The binder covers a largely helical face of a CipC-like antibiotic response protein from Aspergillaceae, where exposed aromatic and aliphatic side chains lie among charged ones. All structures and binding effects described here are computed, and none has been measured.

Target sequence: MGFFDDDHENAQHHKEVYQKEGHEGHWSHDAIGGAAAYEAMKAFNDHQAKNGKPQDHAQAKQIAAGLATAAVTHLFETKGLNFIDKEKAEYRAKKDAEAAIDRHYQG

Starting binder, an 89-residue miniprotein: SPPLSKESSEFLKIFLPMMRNFFEEPLKEMESYVEKYRKEGNKKKLKKSEKYYKELKDLLENGNLDDEKVMDKIFDILIEMIKVIKANQ

Predicted complex (target, then binder):
Amino acid sequence: MGFFDDDHENAQHHKEVYQKEGHEGHWSHDAIGGAAAYEAMKAFNDHQAKNGKPQDHAQAKQIAAGLATAAVTHLFETKGLNFIDKEKAEYRAKKDAEAAIDRHYQG
Amino acid sequence: SPPLSKESSEFLKIFLPMMRNFFEEPLKEMESYVEKYRKEGNKKKLKKSEKYYKELKDLLENGNLDDEKVMDKIFDILIEMIKVIKANQ
């Protein structure tokens, strides 16, 4: 008999988040992608200050996504991240940057 | 272009809570890797992963994420943790 824990009552065995083999690659590019999205949003703010506000929500997201890709490329060059899937990190960074734009414009 | 720092600071204040959310799941998963290494008896990976987990958590809770030095340190911690996860030792 193991310890009495309530974690068993809260267990959900079909959760995909418990599949660690699938998470090794995901964690690596998710963590880097999120950090790159942060850098992209700083760059977006600078772009907006120099060039004015984007014409609409879609253009704002496109600008942010492009800056996210550039931020990932810069990180890979400066940190030597050849052991991480760059394309997946770029995709994650773009999605995070676009989500940040959605929240900014929608409140 | 010096006036940009004020607007940049205010913009980041809106995004600061969101950025911590970006790291919540990775941080929780780092904790699960620490537990894995403890169960495996892998003292080397356990020591390194616990160190990096604590450092990242501290920076996210107490650090100024507007500071490029803090963000650079966060990147370095993430990279080092990835190396721990991928190491054969």

The binder meets the target mainly through its first and third helices. Each variant adds a mutation to the baseline, the best design so far, and is compared with it.

## Variant 1: position 82

Ile82Trp is predicted to impair binding. In the third helix, Ile82 nestles among the target's Trp27, Ser28, Ile32, Phe83 and Ile84. The variant yields no reliable model of the complex, but an indole probably fits poorly in a site that isoleucine already fills.

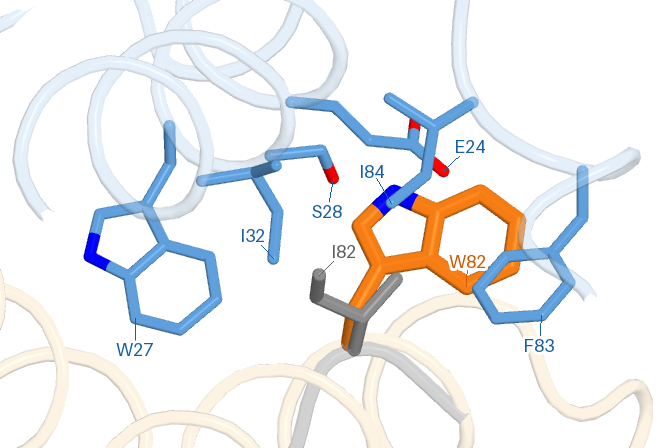
Ile82Trp overlaid on the baseline pose near target Trp27, Ile32 and Phe83, with the old side chain gray, the new one orange and target residues blue. Dashes in these pictures mark polar contacts in a single prediction; the text follows the consensus of the predictions, so the two can differ.

## Variant 2: position 32

Ser32Val leaves predicted binding about the same. Neither side chain at this first-helix position keeps a steady contact with the target, so the added hydrophobic surface has no partner there. The mutation is not retained.

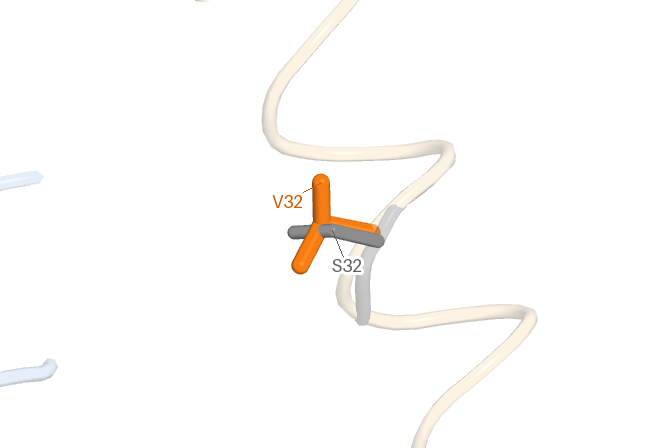
Ser32Val, with the old binder overlaid on the new pose and no target residue close enough to draw.

## Variant 3: position 11

With Phe11Trp, predicted binding is weaker. Phe11, in the first helix, rests against the target's Met41, Asn45 and His104. The variant's placement is uncertain, although tryptophan may keep the aromatic character while mismatching the shape of the site.

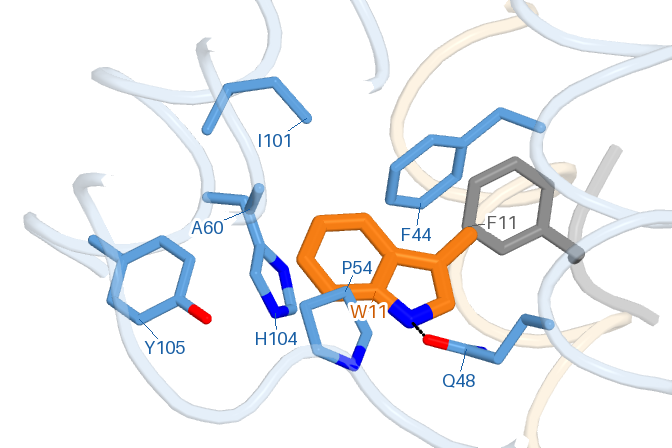
Phe11Trp with target Phe44, Gln48, His104 and Tyr105.

## Variant 4: position 8

Ser8Phe is predicted to destabilize the complex. Ser8, early in the first helix, only grazes the target's Asn45. No dependable pose emerges, but a large nonpolar ring could crowd this polar edge.

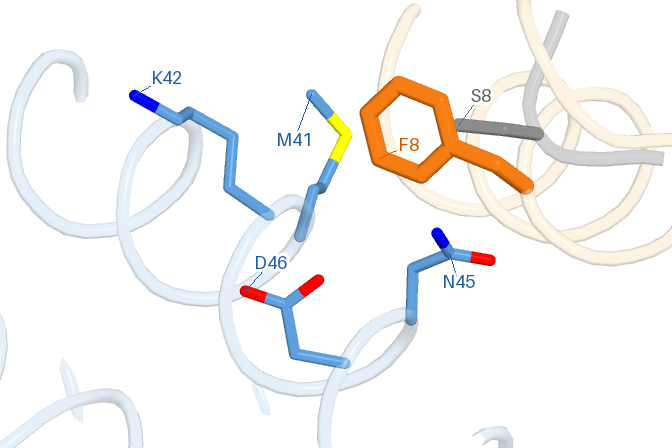
Ser8Phe with target Met41, Lys42, Asn45 and Asp46.

## Variant 5: position 29

The predicted effect of Glu29Ala is negative. Glu29 lies along the target's Trp27 from the first helix. The variant cannot be placed with confidence; plausibly, alanine is too short to cover the indole as the methylene groups of glutamate do.

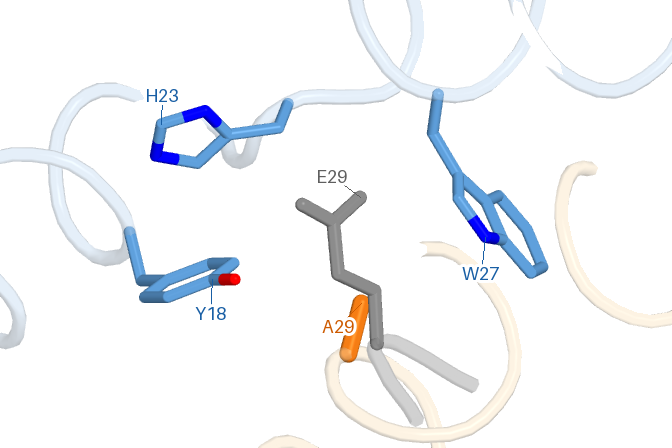
Glu29Ala with target Tyr18, His23 and Trp27.

## Variant 6: position 11

Phe11Leu is predicted to impair binding, again without a reliable pose. Leucine is hydrophobic but lacks the flat ring that meets the target's Met41, Asn45 and His104. Since both a larger and a smaller side chain fare worse, the site appears to select for phenylalanine's size and shape.

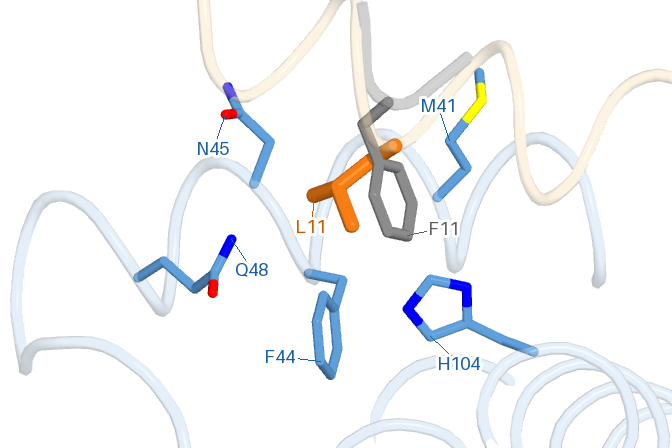
Phe11Leu with target Met41, Asn45 and His104.

## Variant 7: position 75

Phe75Trp has a neutral predicted effect. In the third helix, Phe75 touches the target's Ala35, Glu39 and Leu75. Tryptophan keeps these, reaches Ile32 and Ala36, and hydrogen-bonds to Glu39. However, binder Asp72 loses its salt bridge to target Lys79, and binder Glu25 approaches the like-charged target Asp30. Gains and losses may cancel, and the baseline stands.

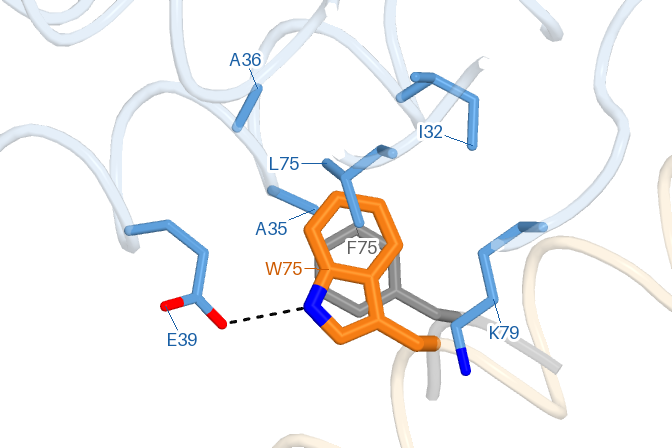
Phe75Trp with target Ile32, Ala35, Glu39 and Leu75.

## Variant 8: position 82

Predicted binding is weaker with Ile82Asn. No trustworthy pose results, but the mutation would put a polar amide among the target's Trp27, Ile32, Phe83 and Ile84. Together with Ile82Trp, this suggests that the site needs a side chain both nonpolar and moderate in size.

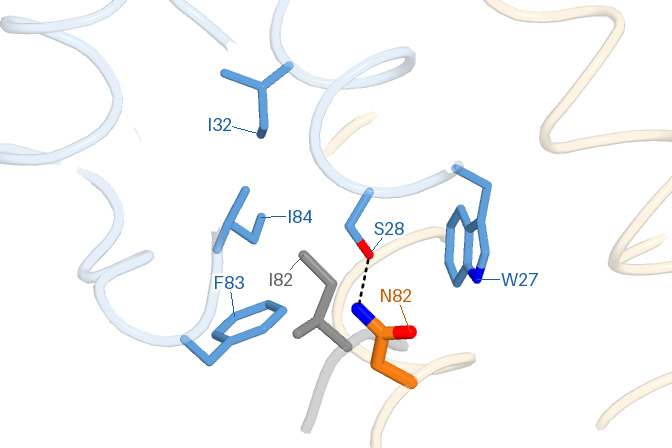
Ile82Asn with target Trp27, Ile32, Phe83 and Ile84.

## Variant 9: position 22

Phe22Tyr makes little difference to predicted binding. This first-helix ring exchanges contact with the target's Asp96 for contact with Gly34, and the added hydroxyl finds no hydrogen-bond partner on the target. The contacts seem to be rearranged without net gain, and Phe22 stays.

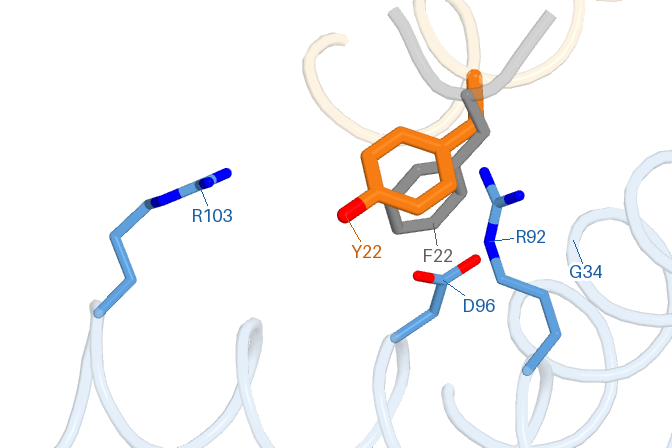
Phe22Tyr with target Gly34, Arg92, Asp96 and Arg103.

## Variant 10: position 68

Glu68Leu leaves predicted binding essentially unchanged. Neither residue at this third-helix position engages the target steadily, which probably explains why replacing the charge matters so little. Glu68 is kept.

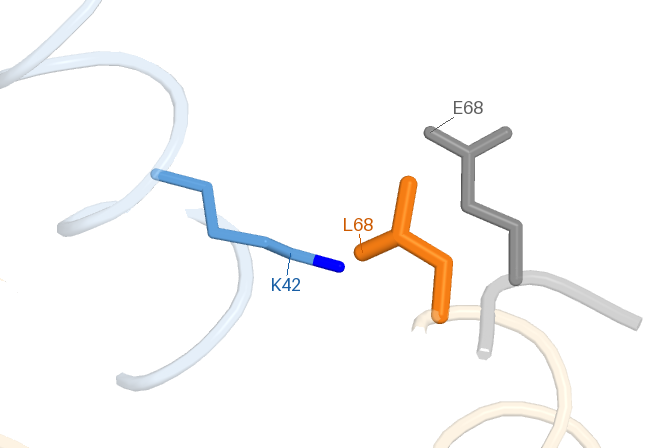
Glu68Leu with target Lys42.

## Variant 11: position 72

Asp72Lys is predicted to destabilize the complex. Asp72, in the third helix, forms a salt bridge with the target's Lys79. The variant's pose is unresolved. Because Phe75Trp loses the same bridge without net harm, repulsion between the lysines may matter more than the missing bridge.

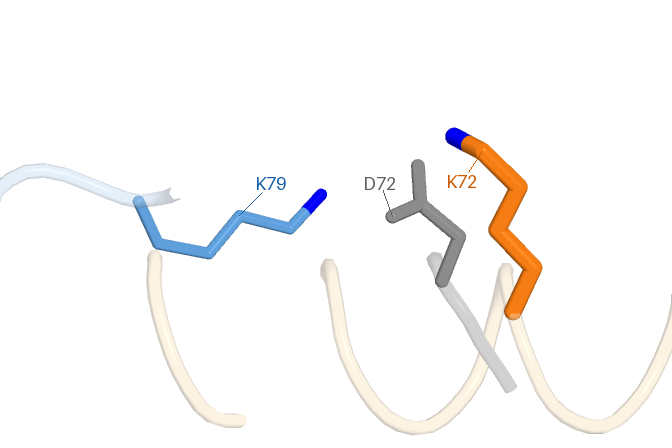
Asp72Lys with target Lys79.

## Variant 12: position 83

For Lys83Ala, the predicted effect is negative, and no reliable complex is obtained. The binder's Lys83, in the third helix, leans on the target's Phe83, and alanine would remove that long side chain. Yet this contact also disappears harmlessly with Phe75Trp and Glu68Leu, so it does not fully explain the result.

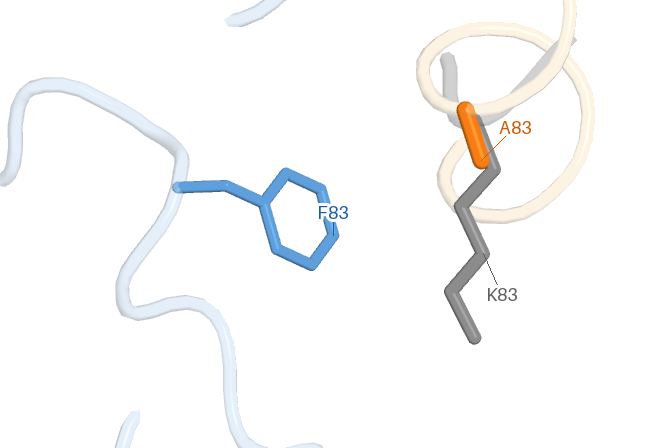
Lys83Ala overlaid on the baseline pose beside target Phe83.

## Variant 13: position 33

Tyr33Phe is predicted to improve binding. From the first helix, Tyr33 only brushes the target's His23 and Glu24, whereas phenylalanine settles against both and against Trp27. Removing the hydroxyl probably lets the ring sit closer without burying a polar group. Binder Lys36 also gains a salt bridge to target Glu24, although binder Phe11 loses contact with target Met41. This variant becomes the baseline.

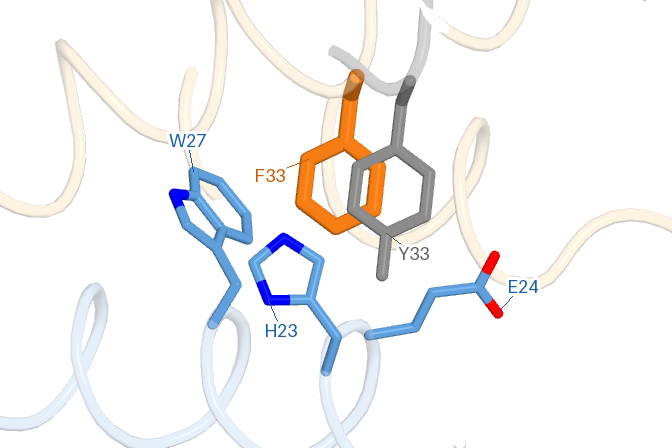
Tyr33Phe with target His23, Glu24 and Trp27.

## Variant 14: position 21

Asn21His has no appreciable predicted effect. Asn21 lies in the first helix, just within reach of the target's Arg103, and histidine makes no lasting contact. The position appears peripheral, and the mutation is dropped.

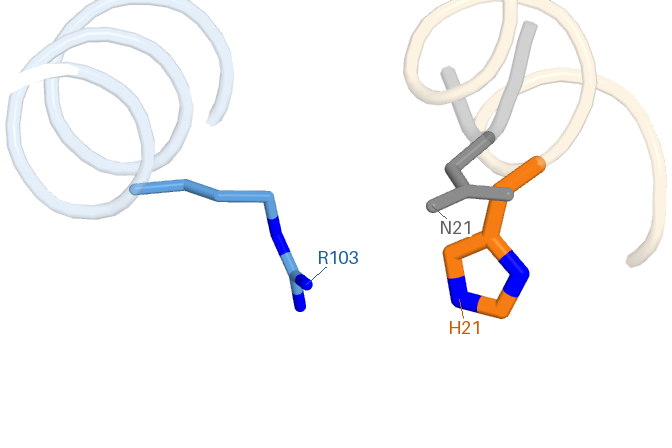
Asn21His with target Arg103.

## Variant 15: position 86

Predicted binding is much stronger with Lys86Phe. At the end of the third helix, Lys86 bridges to the target's Glu24 in the starting design, but in the baseline it only lies against target Phe83. Phenylalanine contacts Glu24, Phe83 and Ile84, probably covering this hydrophobic loop better than a flexible, charged chain can. The gain comes despite loss of the bridge between binder Asp72 and target Lys79. Lys86Phe joins Tyr33Phe in the baseline.

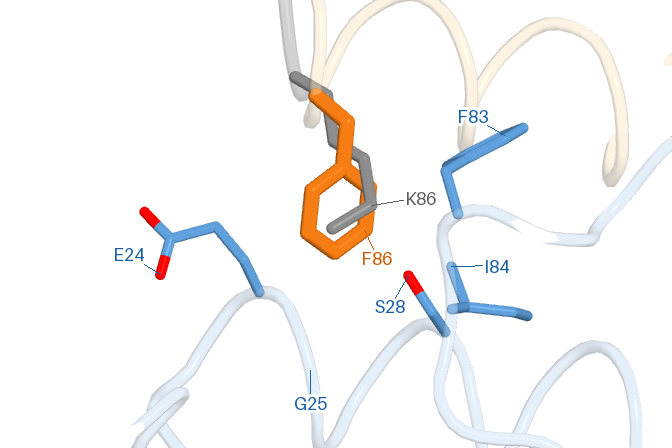
Lys86Phe with target Glu24, Phe83 and Ile84.

## Variant 16: position 26

Pro26Gln is predicted to stabilize the complex greatly. Pro26, within the first helix, touches the target's Trp27, Asp30 and Ala31 and makes a backbone hydrogen bond to Trp27. Glutamine contacts only Trp27, still with a hydrogen bond, and the pose shifts. Binder Phe15 and Met18 now meet the target's Phe4, and Phe15 also reaches Arg103, while earlier contacts to target Met41, Ala100 and Tyr38 give way. Replacing proline restores a backbone NH and may let the helix seat differently, so the benefit could arise largely away from the mutation. It is carried forward.

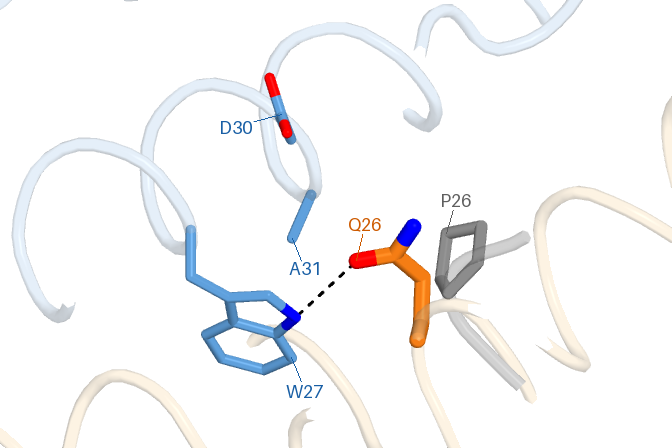
Pro26Gln with target Trp27, Asp30 and Ala31.

## Variant 17: position 86

Phe86Leu is predicted to impair binding. Leucine keeps contact with the target's Glu24 but loses Phe83 and Ile84. The pose shifts as well, taking binder Phe15 and Met18 off target Phe4. Phenylalanine outperforms both lysine and leucine here, suggesting that the loop favors a broad aromatic face. Phe86 is retained.

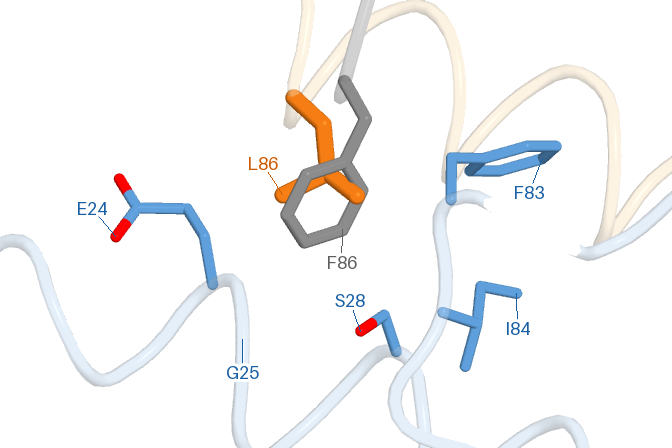
Phe86Leu with target Glu24, Phe83 and Ile84.

## What the target favors

The best design carries Tyr33Phe + Lys86Phe + Pro26Gln. Its interface is modelled with confidence, and its predicted binding is far stronger than that of the starting binder.

Final sequence: SPPLSKESSEFLKIFLPMMRNFFEEQLKEMESFVEKYRKEGNKKKLKKSEKYYKELKDLLENGNLDDEKVMDKIFDILIEMIKVIFANQ

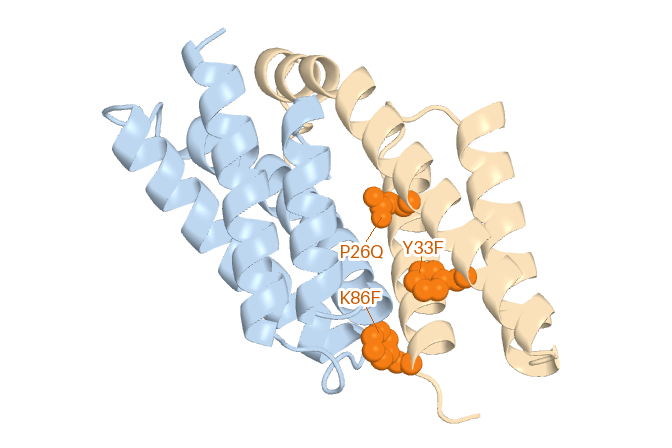
The final complex, with the target pale blue, the binder pale orange and the side chains that differ from the start as orange spheres.

The predictions favor close coverage of the target's Trp27, which is surrounded by binder Gln26, Glu29, Met30, Phe33, Leu78, Met81, Ile82 and Ile85. Here they prefer glutamine to proline at 26, glutamate to alanine at 29, and a ring without a hydroxyl at 33. Against the target's Phe83 and Ile84, they favor a medium-sized aliphatic side chain at binder position 82 and phenylalanine at 86.

Farther along the interface, binder position 11 does best with phenylalanine, while 22 and 75 tolerate larger aromatics without predicted gain. In the final model, binder Phe15, Met18, Met19, Phe22, Phe23 and Phe75 gather around the target's Phe3 and Phe4. Salt bridges join binder Lys36 to target Glu24, binder Glu68 and Asp72 to target Lys42, and binder Asp76 to target Lys79.

The predictions disfavor a bulky ring at binder position 8, tryptophan or asparagine at 82, a positive charge at 72, and shortening Glu29 or Lys83 to alanine. Added hydrophobicity appears to help where it fits a matching patch of the target, and brings no predicted benefit at positions that make no steady contact.